The target was an OmdA domain containing protein from Actinomycetes.

Target sequence: MLSGVEVLVADRAGWRGWLAQHHATEPAAWVILTKKGGTVTALSYEDAVLEALCFGWIDGQGRGRDAETTFIRFTPRGPKSKWSMSNVRRVALLEDEGLMTDAGRAVIEAAQADGRWDAAIAAD

Starting nanobody (VHH), numbered sequentially along the chain: EVQLVESGGGLVQPGGSLRLSCAASGRTSSIFHMGWFRQAPGQEREFVALINMFVDYTDYSDSAKGRFTISRDNAKNTVYLQMNSLKPEDTGVYFCAAELDNSEAIDYWGQGTQVTVSS

Predicted structure:
Amino acid sequence: MLSGVEVLVADRAGWRGWLAQHHATEPAAWVILTKKGGTVTALSYEDAVLEALCFGWIDGQGRGRDAETTFIRFTPRGPKSKWSMSNVRRVALLEDEGLMTDAGRAVIEAAQADGRWDAAIAAD
Amino acid sequence: EVQLVESGGGLVQPGGSLRLSCAASGRTSSIFHMGWFRQAPGQEREFVALINMFVDYTDYSDSAKGRFTISRDNAKNTVYLQMNSLKPEDTGVYFCAAELDNSEAIDYWGQGTQVTVSS
Repeated sequence: MLSGVEVLVADRAGWRGWLAQHHATEPAAWVILTKKGGTVTALSYEDAVLEALCFGWIDGQGRGRDAETTFIRFTPRGPKSKWSMSNVRRVALLEDEGLMTDAGRAVIEAAQADGRWDAAIAAD
Repeated sequence: EVQLVESGGGLVQPGGSLRLSCAASGRTSSIFHMGWFRQAPGQEREFVALINMFVDYTDYSDSAKGRFTISRDNAKNTVYLQMNSLKPEDTGVYFCAAELDNSEAIDYWGQGTQVTVSS
């Protein structure tokens, strides 16, 4: 079983609060999200990805939990983690809205410095 | 080791429809996203559509949006691409793709199925 604490938050703000407190010290989080039609949390997958980007984290794995919920595992981005054009576009939106943090920017700058960022743009 | 097998390609007139299927086998529990890419002769392979295997999330290229719909049947380890309002520009080989955990990169490709849109 891969590492990571289980995280259930009420909404996007709750997930951002968890990341703000734990992004630098926790190695992973198994975030509980609701399957279609469920009501366990108001945190959407898209909002979870957006907030993870703000702190230099990435989604990468899913695991079933029960009939109404699933786990999505978030971790800090590794130094070789690739970038998609979807995530490049998300970063632009987050910067425009003032939501990006220094931790997220550091990861983006590393990807820009070693060519991974430009590779994402070219592949789209 | 994951194997992806596409089906459903063919010849269709402009304005017509096709439904592609991709059946996954092997170690399918490690698949995080599945999707479709296409390649016209002399062109690079381009993104068409993507679906997450665990949550209700899809993404489409600009050219596919509004005309194509990706869906999944997890009990069958199969994803589908419903292609409506087909145009000659949609002609190409359509590849099923699987992204495993911990990356935003395609780890496995199918062999491809030909879609030809012509009068």

All structures and effects on binding were predicted by computer, and none was measured.

The first mutant introduced p.Asp56Lys into CDR2 of the starting nanobody, which served as the template, and was predicted to impair binding severely. Binder Asp56 had only grazed target Lys36, yet with lysine in its place the nanobody could not be positioned reliably. Repulsion between the two positive side chains was a plausible cause. The template was kept.

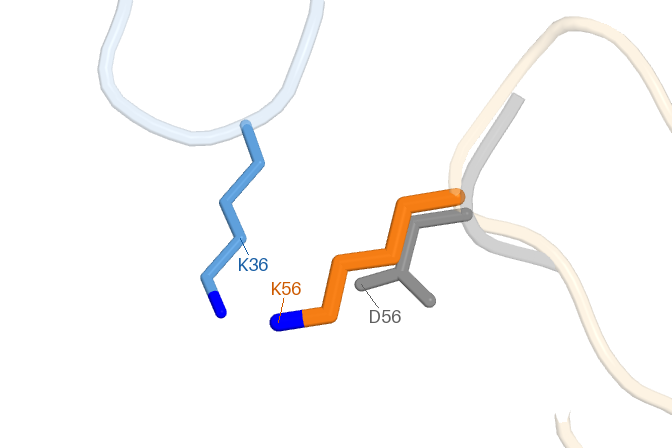
The p.Asp56Lys site beside target Lys36, with the old side chain in gray, the new one in orange and the target in blue. Dashes in these pictures mark polar contacts in a single prediction; a bond that most other predictions lack is treated as absent in the text.

With p.Asn52Val, also in CDR2, the modelled interaction got weaker. Binder Asn52 had made only marginal contact with target Tyr45, and the mutant gave no dependable binding mode. So light a contact did not explain the loss, and the mutation was dropped.

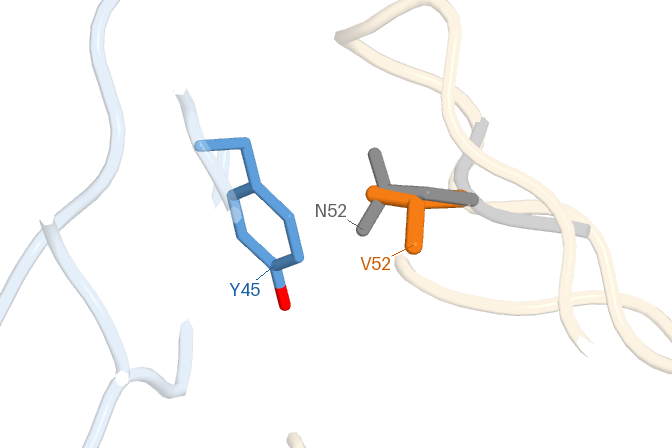
The p.Asn52Val site with target Tyr45.

The mutation p.Asp56Ser was predicted to destabilize the complex and was not kept. Serine removed the negative charge near target Lys36, and the nanobody's placement became uncertain. Since neutral serine cost less than positive lysine, the position appeared to favor an acidic side chain even with little direct contact.

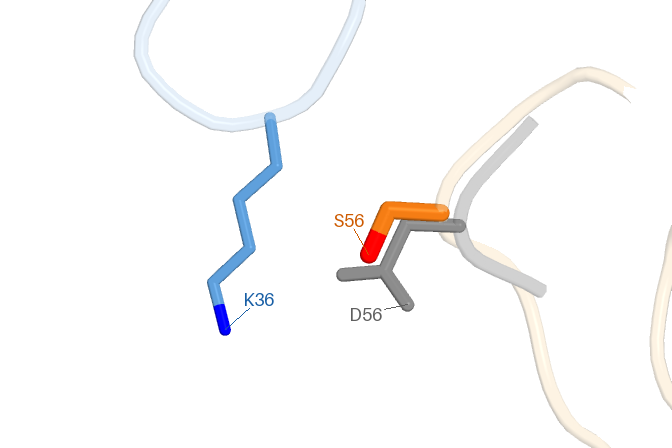
The p.Asp56Ser site with target Lys36.

The CDR2 mutant p.Tyr57Arg was less likely to bind than the template, by the model. Binder Tyr57 had rested against target Tyr45 and hydrogen-bonded to target Arg90, both in helices, whereas no trustworthy complex emerged with arginine. Giving up the ring while bringing a positive charge toward Arg90 probably suited neither partner. Tyrosine stayed.

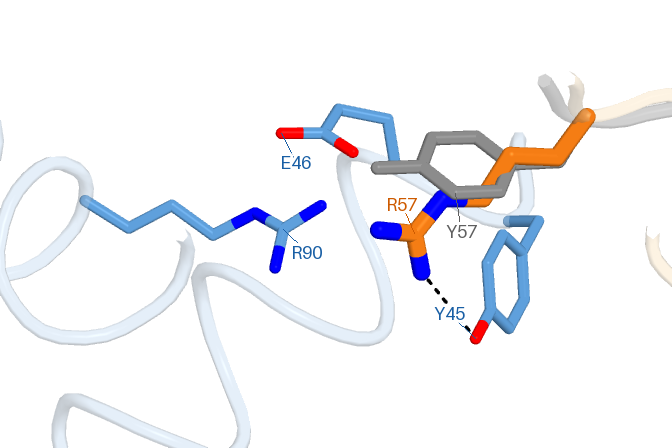
The p.Tyr57Arg site with target Tyr45, Glu46 and Arg90.

In CDR1, p.Phe32Gln was predicted to be highly damaging. The binder's Phe32 ring had lain across the target strand formed by Asp59, Gly60, Gln61 and Gly62, and had also touched target Ile72. The mutant could not be docked with confidence and was discarded. Glycines leave a strand's backbone open to a flat ring, and a flexible, polar glutamine was probably a poor cover for that surface.

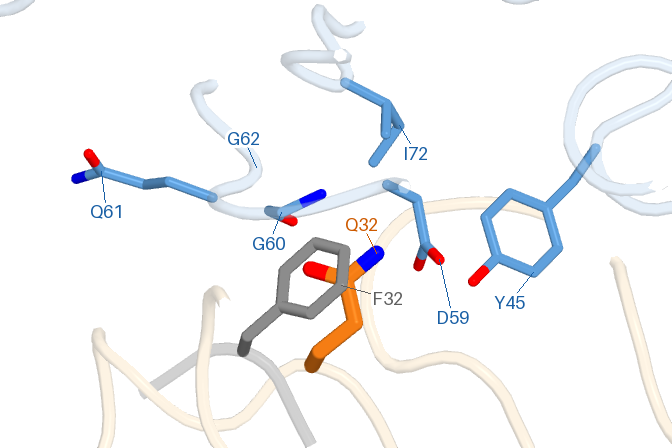
The p.Phe32Gln site with target Tyr45, Asp59 to Gly62, and Ile72.

At the same position, p.Phe32His made the modelled interaction much weaker. The contacts of phenylalanine with the target strand and Ile72 again gave way to an uncertain placement. Aromatic character alone seemed insufficient, perhaps because the histidine ring is smaller and more polar. The template was unchanged.

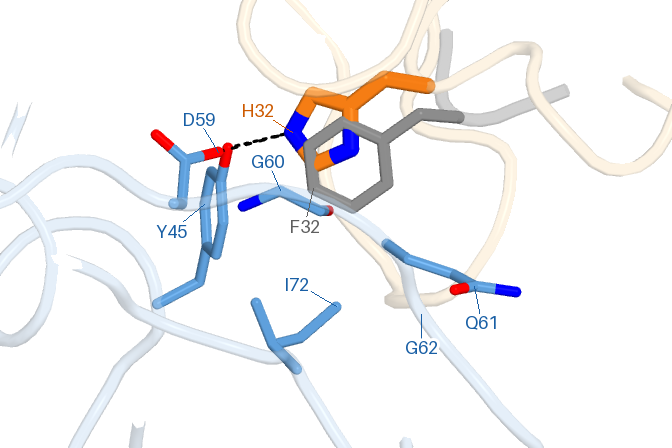
The p.Phe32His site with target Tyr45, Asp59 to Gly62, and Ile72.

The CDR3 mutation p.Asp101Met was predicted to be tolerated, with no clear gain. Binder Asp101 had both touched and hydrogen-bonded to target Gln61, while methionine lost the bond and lay against target Gln61 and Gly62. Elsewhere, binder Val55 reached target Leu33 and binder Tyr57 reached target Glu46. The added packing may have offset the missing bond, and the template retained aspartate.

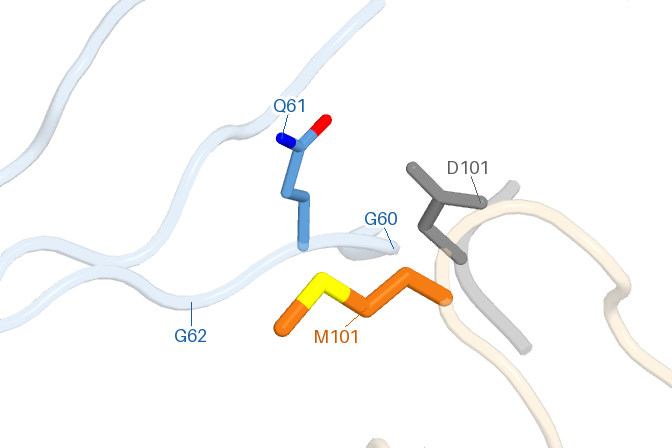
The p.Asp101Met site with target Gly60, Gln61 and Gly62.

Further along CDR3, p.Glu104Gln left the modelled interaction about as strong as before and was not adopted. Binder Glu104 had leaned on target Ile58 and formed a salt bridge with target Arg77. Glutamine, similar in shape but uncharged, kept only the Ile58 contact, which suggested that the salt bridge brought little net benefit.

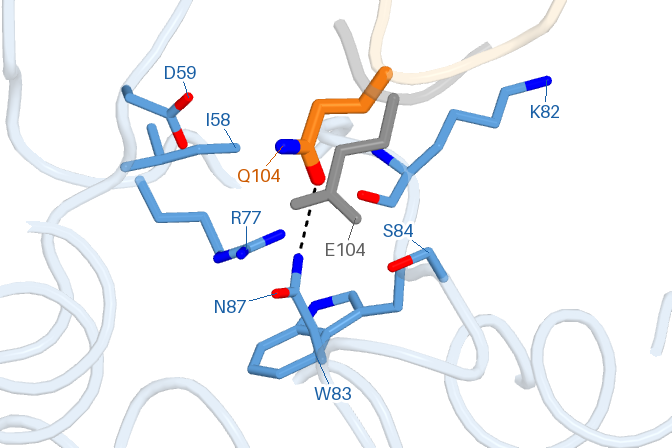
The p.Glu104Gln site with target residues including Ile58, Arg77 and Lys82.

By the model, the CDR2 mutant p.Phe54Gln was far less likely to bind. Binder Phe54 had covered Gly62 and Arg63 of the target strand, and glutamine yielded no reliable arrangement of the two proteins. This stretch of strand also appeared to prefer a broad hydrophobic face to an amide, and phenylalanine was retained.

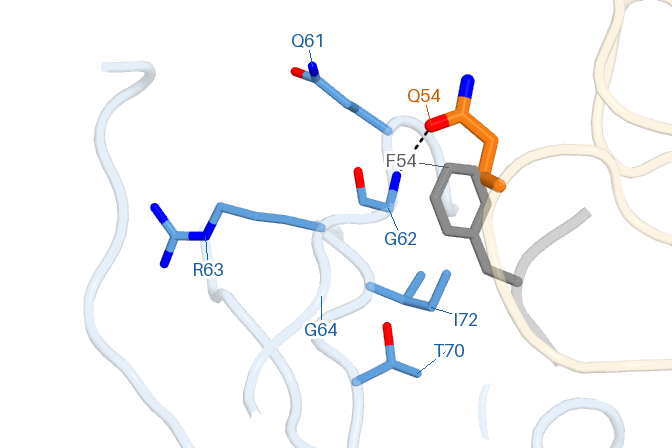
The p.Phe54Gln site with target Gln61 to Gly64, Thr70 and Ile72.

The mutation p.Glu104Ser was predicted to improve binding. Serine gave up the glutamate's contacts with target Ile58 and Arg77 and sat against Lys82 in a target loop. Binder His33 gained a hydrogen bond to target Tyr45, while binder Val55 and Tyr57 picked up target Leu33 and Glu46, respectively. Because removing the charge with glutamine had changed little, the benefit probably came from the shorter side chain, which may have let the nanobody settle differently. This mutant became the template.

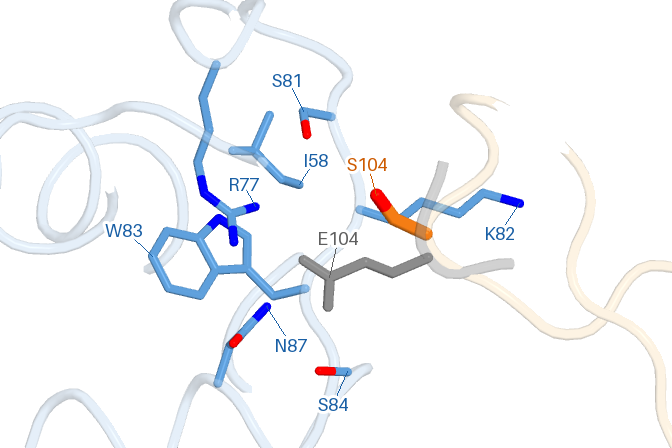
The p.Glu104Ser site with target residues including Ile58, Arg77 and Lys82.

Added to that template, p.Ser103Asn was predicted to stabilize the complex greatly. Binder Ser103 had scarcely reached target Lys82. Asparagine nestled against target Ile58 and Arg77 and hydrogen-bonded to target Thr75 and the backbone of Pro76 and Gly78. Its longer reach and its amide, which can both donate and accept hydrogen bonds, likely suited this junction of strand and loop.

The nanobody also shifted on the target. Binder Phe47 formed a main-chain hydrogen bond with target Ala123, and binder Asp62 made a salt bridge with target Arg89 while approaching the like-charged target Asp124. The contacts that binder His33, Val55 and Tyr57 had just gained were lost. The mutant, carrying Asn103 and Ser104, became the template.

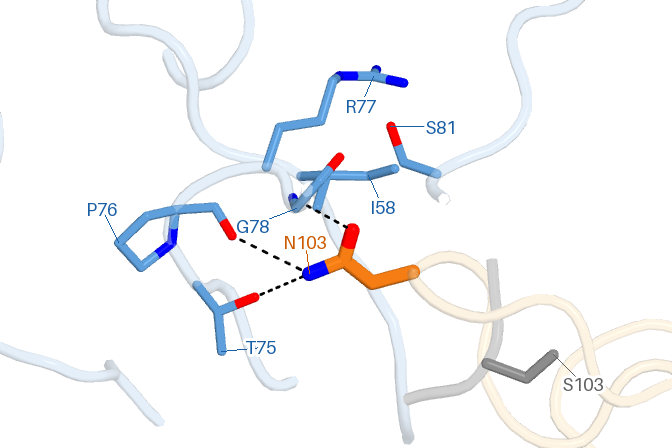
The p.Ser103Asn site with target Ile58, Thr75 to Gly78, and Ser81, with the previous binder superimposed on the new pose.

With p.Phe32Tyr in CDR1, the modelled interaction got stronger. Tyrosine preserved the ring's contacts with target Asp59 to Gly62 and Ile72 and added a hydrogen bond to target Asp59. Elsewhere, the backbone of binder Ser104 bonded to target Lys82, binder Asp107 lost its salt bridge to that lysine, and binder Asn103 no longer touched target Arg77. Unlike glutamine or histidine, tyrosine supplied a polar group while keeping the six-membered ring, which probably explained the gain. The mutation joined the template.

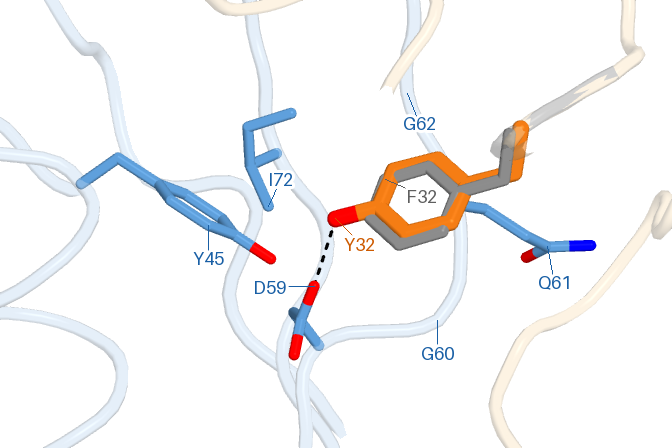
The p.Phe32Tyr site with target Tyr45, Asp59 to Gly62, and Ile72.

In CDR3, p.Asn102Ile was predicted to destabilize the complex sharply. Binder Asn102 had hydrogen-bonded to the backbone of target Asp59 and lain against target Gly60, pairing with it main chain to main chain. Isoleucine touched target Ile58 and Gly60 but made neither bond. Neighboring binder Asn103 met target Ser81 but lost its bonds to Thr75 and Pro76, and binder Asp101 came away from target Gln61. The branched, nonpolar side chain seemed to disturb the fit of the surrounding loop, and it was not kept.

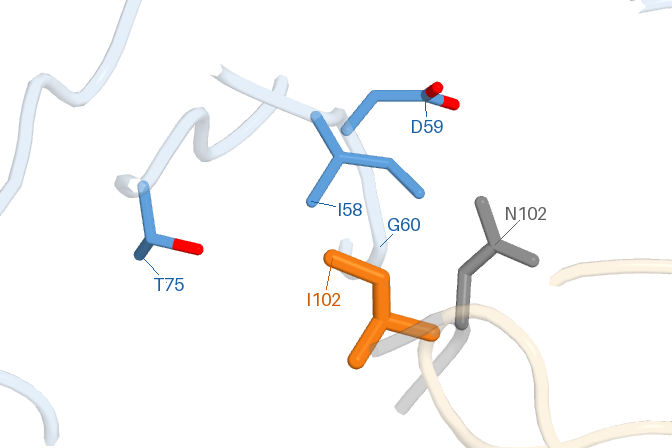
The p.Asn102Ile site with target Ile58, Asp59, Gly60 and Thr75.

The CDR3 mutant p.Glu99Met was about as likely to bind as the template, by the model. Binder Glu99 had formed a salt bridge with target Lys82, whereas methionine found no lasting partner on the target. Binder Ser104 lost its backbone bond to Lys82, and binder Asn103 regained contact with target Arg77. The bonds to this lysine appeared dispensable, and the template stood.

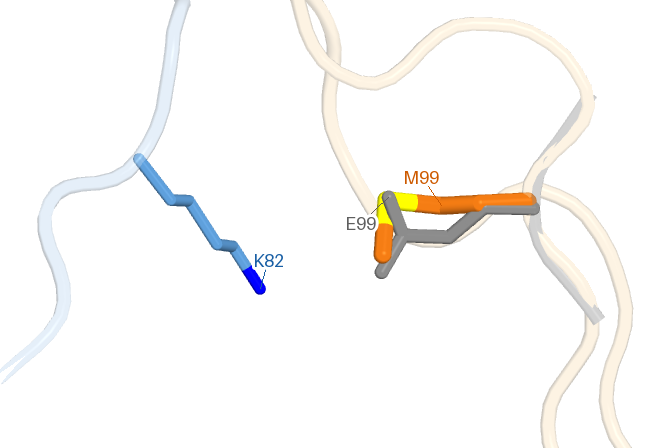
The p.Glu99Met site with target Lys82.

The mutation p.Glu99Trp was predicted to be tolerated, without an advantage. Tryptophan made no persistent target contact, and target Lys82 lost both the salt bridge and its bond to the backbone of binder Ser104. Together with methionine, this suggested that position 99 had room to spare and contributed little. Glutamate remained.

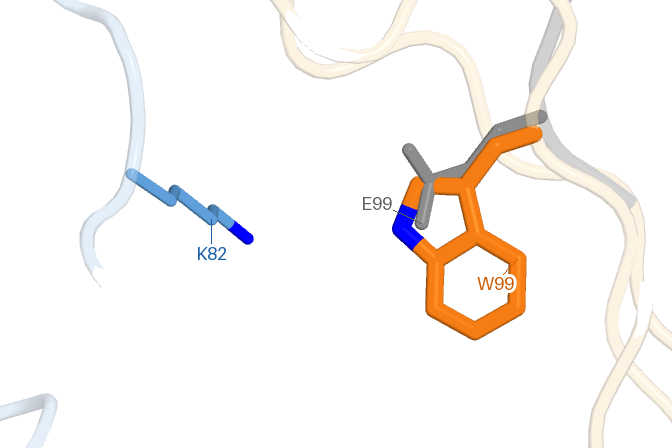
The p.Glu99Trp site with target Lys82.

The best design overall combined p.Phe32Tyr, p.Ser103Asn and p.Glu104Ser. By the model, it was far more likely to bind than the starting nanobody, and its interface was predicted with confidence.

Final sequence: EVQLVESGGGLVQPGGSLRLSCAASGRTSSIYHMGWFRQAPGQEREFVALINMFVDYTDYSDSAKGRFTISRDNAKNTVYLQMNSLKPEDTGVYFCAAELDNNSAIDYWGQGTQVTVSS

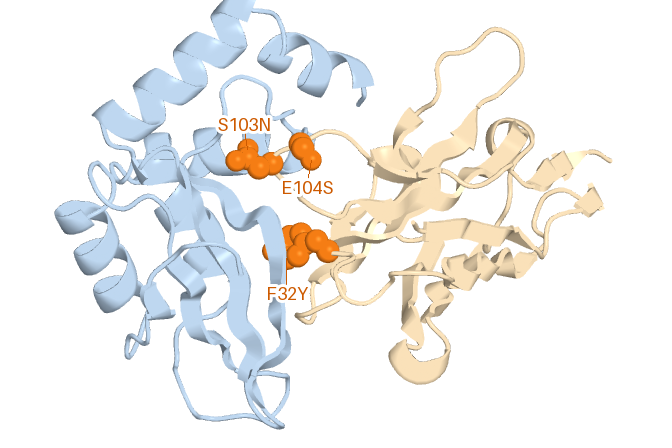
The whole final complex, with the target in pale blue, the binder in pale orange and the side chains from p.Phe32Tyr, p.Ser103Asn and p.Glu104Ser as orange spheres.

Taken together, the predictions favored a binder that covered the target strand from Asp59 to Arg63 with large aromatic rings: phenylalanine at binder position 54 and, at 32, a tyrosine that could also bond to target Asp59. In CDR3 they favored asparagines at 102 and 103, hydrogen-bonding to the target's backbone and Thr75, followed by a small serine at 104. In CDR2 they favored keeping Asn52, an acidic residue at 56 near target Lys36, and Tyr57 against target Tyr45 and Arg90.

Binder positions 99 and 101 accepted the hydrophobic replacements tried, and the salt bridges from 99 and 104 appeared unnecessary. The predictions disfavored smaller or nonaromatic polar substitutes for the rings at 32 and 54, positive charge at 56 or 57, loss of the acid at 56, and branched hydrophobic residues in place of Asn52 or Asn102.